Q: A tyrosine on one target helix lies against aromatic, aliphatic and polar side chains of an 85-residue minibinder. The target is a bacterial RelE/ParE family toxin from a type II toxin-antitoxin system.

Its sequence is: MQIKILSSAESDLEEGYGFYAANSLELADYFLDSLYSDIGSLAIYGGIHPIIFGYYRLVSKRFPFAVYYRMSQNIVLVMAVLDCRRNPSWIHKRLMQS

The binder starts as: MSEELRKFVEFTEKYFESLSDEELEARYAGFLAVAKAFGIFAPGMSPEEYLEKILKLYPDSPVRPRQAYALLLAEREIEKRKAEQ

How do they meet?

A: That residue is the target's Tyr36, bordered by Phe31, Val34 and Phe38 from binder helix 2 and Val63 and Gln67 from helix 4. Binder Arg27, Arg64 and Arg66 form salt bridges with target Asp33, Glu10 and Asp29, respectively, while binder helix 1 lies along the target from Leu25 to Tyr30. All structures and outcomes here are computed predictions, not measurements. Each trial is compared with the template, the best design so far.

Q: What does F31Y/P62K do to the starting binder?

A: Predicted binding is stronger, and this becomes the template. Binder Tyr31 stays against target Tyr36 and adds a hydrogen bond to Asp33. Binder Lys62 still touches target Tyr17 and gains a backbone hydrogen bond to Glu14, plausibly because lysine has the backbone NH that proline lacks. Binder Ser61 also bonds to that glutamate. Either change could be responsible.

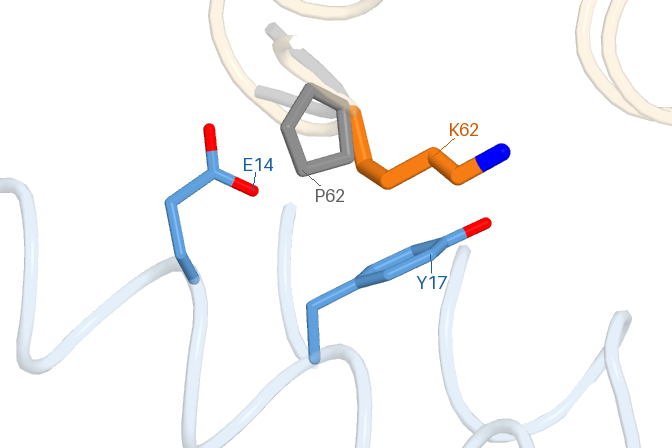
P62K beside target Glu14 and Tyr17, with the old side chain gray, the new one orange and target residues blue. Each close-up shows one of several predicted models, with close polar atoms joined by dashes; a bond that most other predictions lack is treated as absent in the text.

Q: And Q67A, in helix 4?

A: Predicted affinity increases, so the change is kept. Alanine touches target Tyr36 just as glutamine does, leaving no obvious cause in the contacts. Perhaps a small nonpolar side chain sits more easily against the ring.

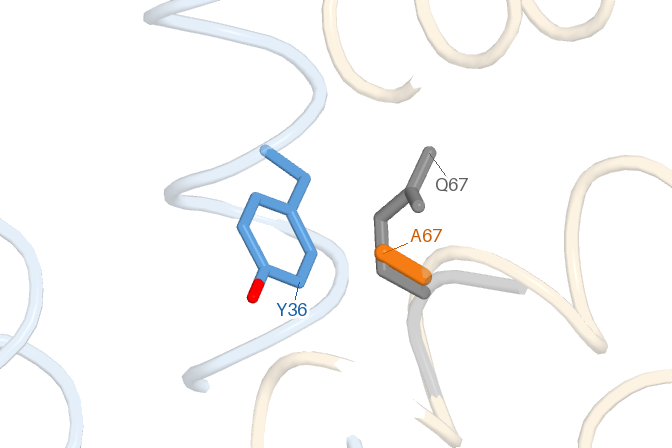
Q67A beside target Tyr36.

Q: What comes of R66K, one residue away?

A: The modelled interaction gets much weaker, and arginine stays. Binder Arg66 rests against target Tyr17 and Leu32, hydrogen-bonds to Tyr17 and forms a salt bridge with Asp29. Lysine retains only the packing. Binder Glu4 gains a hydrogen bond to target Tyr17, but binder Val63 loses its backbone bond to target Glu14. Positive charge alone seems insufficient.

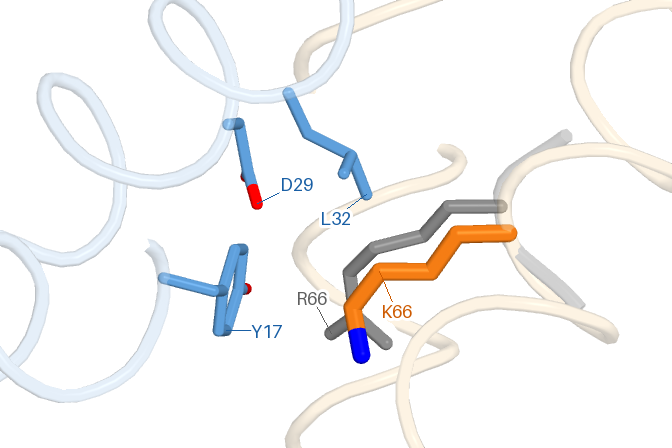
R66K with target Tyr17, Asp29 and Leu32.

Q: How does Y15H/A67V fare?

A: The modelled interface deteriorates sharply, and neither change is kept. Binder position 15, in helix 1, only grazes target Asp33 either way. Val67 still meets target Tyr36, but backbone hydrogen bonds disappear between binder Ala37 and target Ile5 and between binder Val63 and target Tyr36, despite some added packing nearby. Valine may crowd the ring, though this trial does not isolate it.

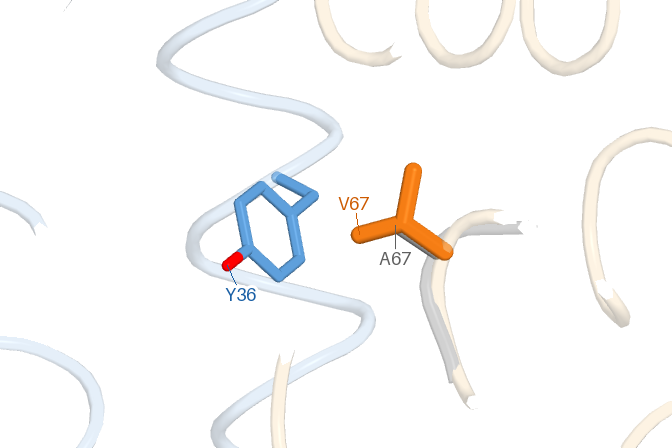
A67V next to target Tyr36.

Q: What about F11E, in helix 1?

A: It is predicted to strengthen binding and joins the template. The contacts do not explain why: phenylalanine lies against target Asp29 and Tyr30, whereas glutamate gives that up and sits near the similarly charged target Glu26.

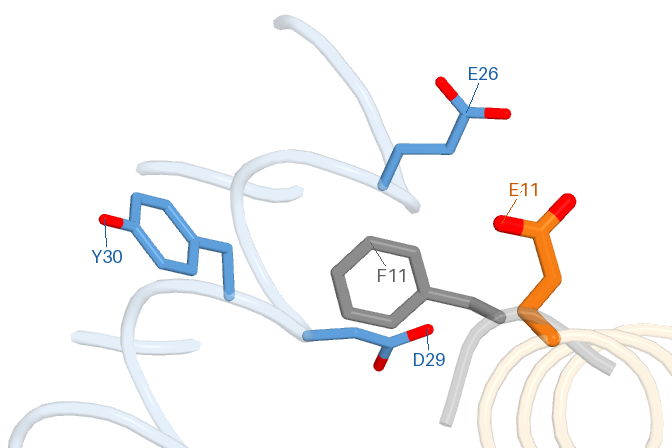
F11E with target Glu26, Asp29 and Tyr30.

Q: What happens with F38I/R66E?

A: Predicted binding is far weaker, so the template stands. The variant cannot be placed reliably, leaving its contacts unknown. It removes a binder ring that meets target Ile5, Glu10 and Tyr36, and reverses the charge that pairs with target Asp29. Either could be costly.

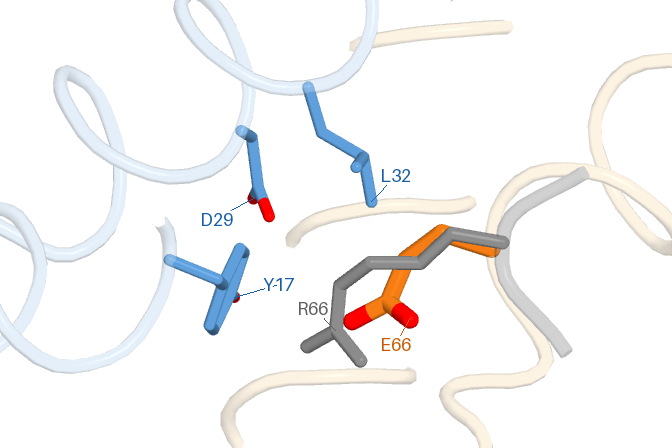
R66E, with the variant overlaid on the earlier design's pose, near target Tyr17, Asp29 and Leu32.

Q: And R66K on the template that now carries Glu11?

A: Predicted affinity again decreases greatly, and Arg66 remains. This time lysine keeps the hydrogen bond to target Tyr17 and the salt bridge with Asp29, yet binder Val63 again loses its backbone bond to target Glu14. Arginine's longer reach and flat guanidinium group may let it make those bonds with helix 4 better seated.

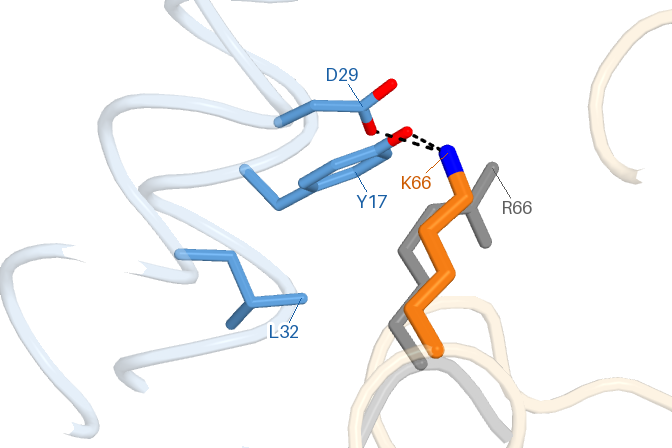
R66K among target Tyr17, Asp29 and Leu32.

Q: What does R66W do there?

A: It is predicted to weaken binding substantially and is dropped. Tryptophan spreads over target Asp29, Leu32, Asp33 and Tyr36 and hydrogen-bonds to Asp29, but the salt bridge and the contact with Tyr17 are gone. Binder Tyr31 also leaves target Tyr36. Broader packing apparently cannot replace arginine's fit.

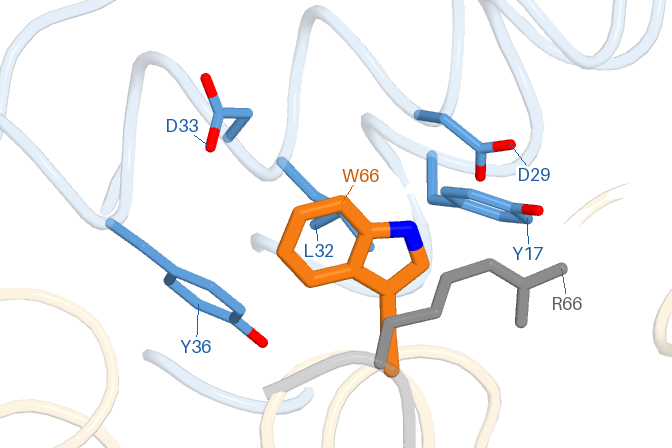
R66W with target Tyr17, Asp29, Leu32, Asp33 and Tyr36.

Q: How about E11A/K62S?

A: The modelled interaction gets far weaker, and both changes are discarded. Binder Ala11 avoids the like charge of target Glu26 but has no stable contact. Ser62 only brushes target Glu14, losing lysine's backbone bond to it and the packing against target Tyr17. Binder Ser61 loses its hydrogen bond too, although binder Arg27 and Tyr31 gain packing. The losses around target Glu14 are a plausible cause, but the changes are not separated.

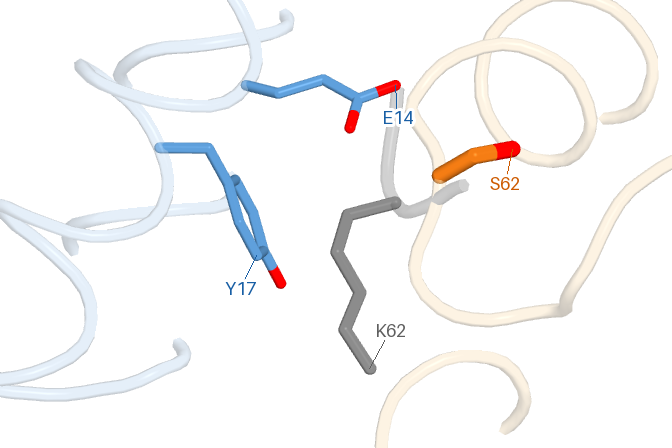
K62S beside target Glu14 and Tyr17.

Q: What follows from F38A, in helix 2?

A: Predicted affinity decreases steeply, so Phe38 stays. Alanine cannot span target Ile5, Glu10 and Tyr36 as the ring does. The backbone hydrogen bonds from binder Ala37 to target Ile5 and from binder Val63 to target Tyr36 also vanish. Binder Arg27 gains contacts, but the ring appears to help seat both helices.

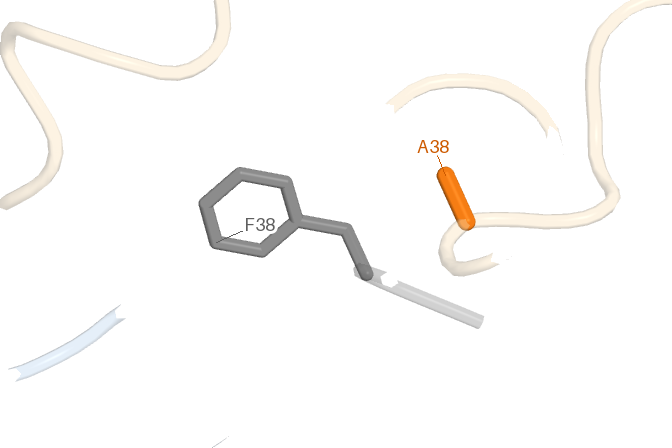
F38A, with the old binder overlaid on the new pose.

Q: And V34M, a turn back along that helix?

A: Predicted binding is much weaker, and valine is retained. Methionine keeps the contact with target Tyr36 and also reaches Ile5 and Ile39, so the contacts alone do not explain it. Its long, flexible chain may be costly to fit there.

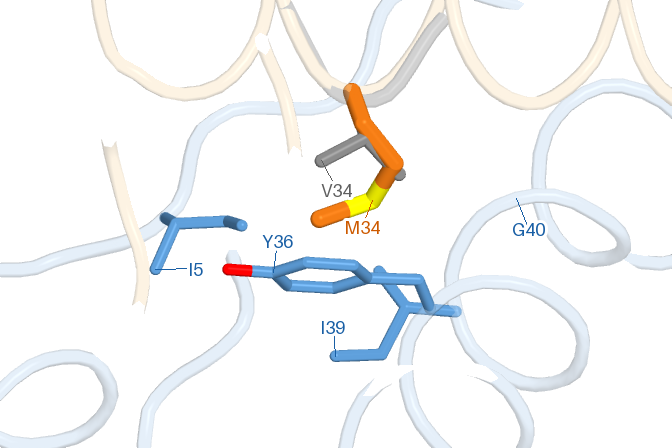
V34M with target Ile5, Tyr36, Ile39 and Gly40.

Q: How does R66Y turn out?

A: The modelled interface deteriorates greatly, leaving the template as it is. Tyrosine lies against target Asp29, Leu32, Asp33 and Tyr36 and hydrogen-bonds to Asp33, giving up Tyr17 and the salt bridge. Binder Phe8 loses target Asp29, and binder Val63 its backbone bond to target Glu14. Like tryptophan, it seems to settle on a different patch from arginine.

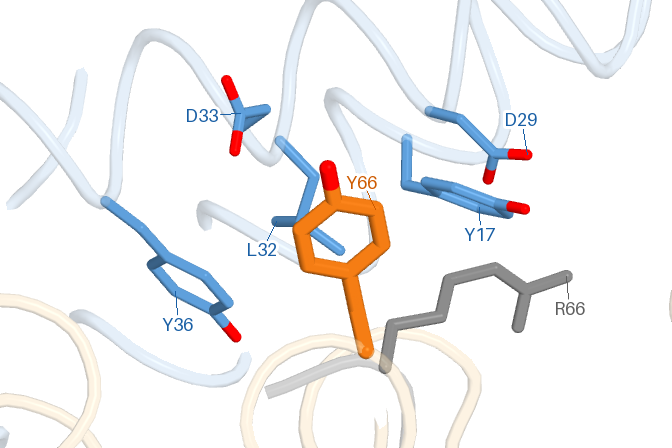
R66Y among target Tyr17, Asp29, Leu32, Asp33 and Tyr36.

Q: What is the effect of F8K, in helix 1?

A: It is predicted to weaken binding greatly and is not kept. Lysine preserves phenylalanine's contact with target Asp29 and adds a salt bridge to it. However, binder Arg27 trades its salt bridge with target Asp33 for packing and a bond to that residue's backbone, while binder Glu4 and Ala37 lose target Leu25 and Lys4, respectively. The new charge pair may come at the expense of the wider fit.

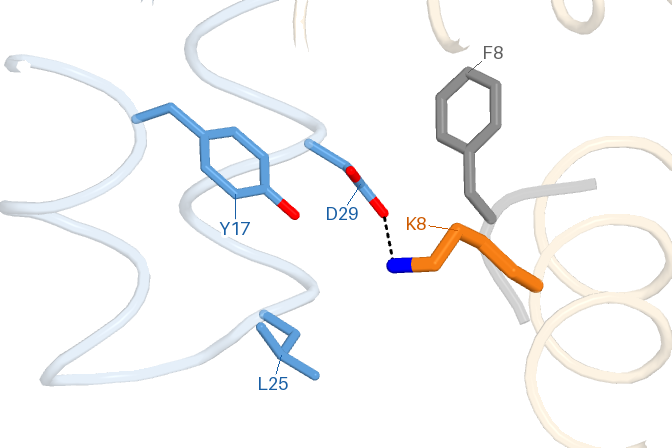
F8K with target Tyr17, Leu25 and Asp29.

Q: What about G30I, in helix 2?

A: The modelled interface improves, and Ile30 enters the template. Glycine scarcely reaches target Gly40, whereas isoleucine rests against target Ser37, to which binder Arg27 now hydrogen-bonds. Binder Glu11 is no longer close to target Glu26, though binder Tyr31 loses its packing with target Tyr36. The branched side chain probably fills space that glycine leaves empty.

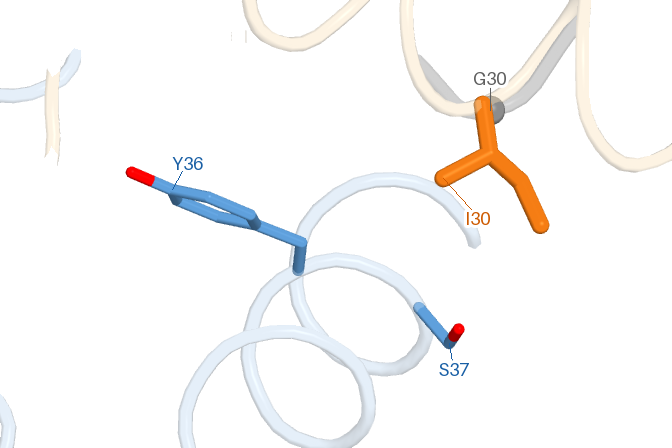
G30I beside target Tyr36 and Ser37.

Q: What does V34I give?

A: Predicted affinity is about the same, so valine stays. Isoleucine adds target Ile5 and Ile39 to the contact with Tyr36, and binder Tyr31 regains that ring. Methionine reaches the same residues with a very different outcome, suggesting that a compact, branched shape matters, although the templates differ.

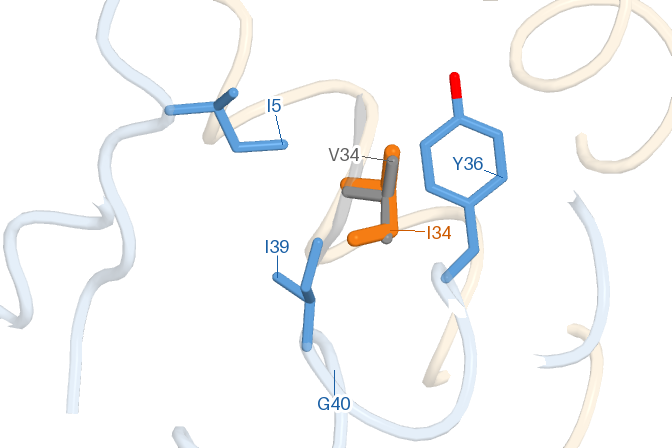
V34I with target Ile5, Tyr36, Ile39 and Gly40.

Q: And F8Y/R66T?

A: The modelled interaction gets much weaker, and neither change is carried forward. In the template both binder positions meet target Asp29, but the variant has no dependable placement to compare. Losing arginine would fit the earlier trials, though Tyr8 may contribute.

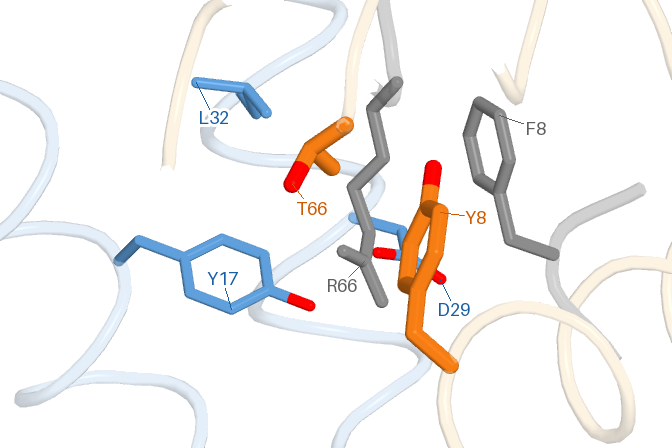
F8Y/R66T with target Tyr17, Asp29 and Leu32.

Q: What happens with E4R, in helix 1?

A: Predicted binding is essentially unchanged, and the template keeps Glu4. Either side chain touches target Leu25. Binder Lys7 gains a salt bridge with target Glu26, while binder Glu11 again approaches that negative charge, so the effects may offset each other.

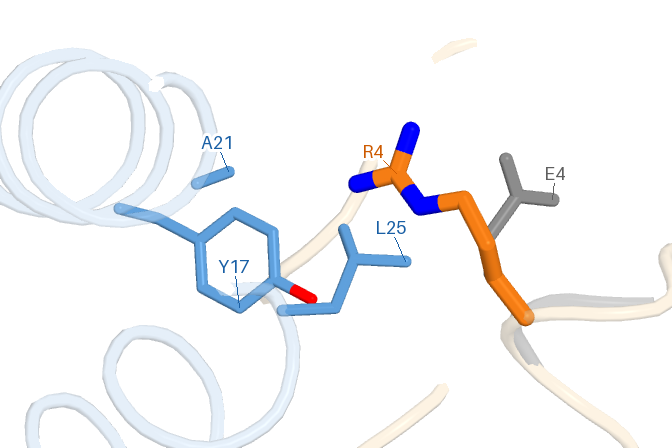
E4R with target Tyr17, Ala21 and Leu25.

Q: Which design is best overall?

A: The one carrying F11E/G30I/F31Y/P62K/Q67A. Its predicted binding is far stronger than the starting design's, and its interface is modelled with confidence.

Its sequence is: MSEELRKFVEETEKYFESLSDEELEARYAIYLAVAKAFGIFAPGMSPEEYLEKILKLYPDSKVRPRAAYALLLAEREIEKRKAEQ

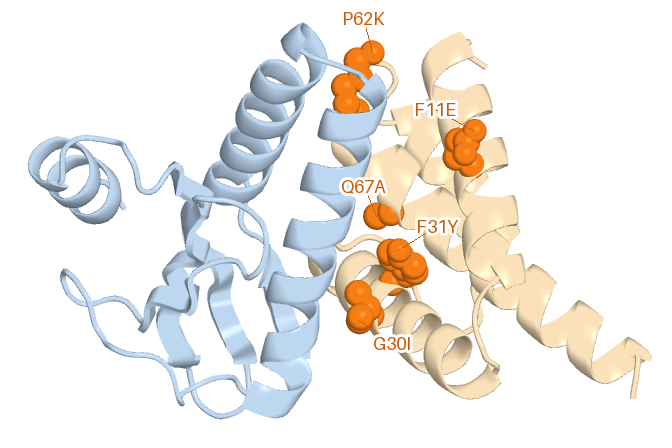
The whole final complex, with the target pale blue, the binder pale orange and side chains that differ from the start as orange spheres.

Q: What does this target want from a binder?

A: The predictions favor close nonpolar packing around target Tyr36: a large ring at binder position 38, valine or isoleucine at 34, and a small residue at 67. They also favor keeping the backbone hydrogen bonds of binder Ala37 to target Ile5, and of binder Val63 to target Glu14 and Tyr36.

Around that center, the clearest preference is for binder Arg66, linking target Tyr17, Asp29 and Leu32. Binder Ile30 suits target Ser37. Binder Tyr31 and Lys62, favored as a pair, bond to target Asp33 and Glu14. Binder Arg27 and Arg64 supply further salt bridges, though no trial changes them. In helix 1, the predictions prefer phenylalanine to lysine at 8 and glutamate to phenylalanine at 11, while 4 accepts either charge.

They argue against replacing Arg66, even with lysine, shrinking Phe38 to alanine, or putting methionine at 34. Added contacts appear worthwhile only when the side chain's shape suits the site.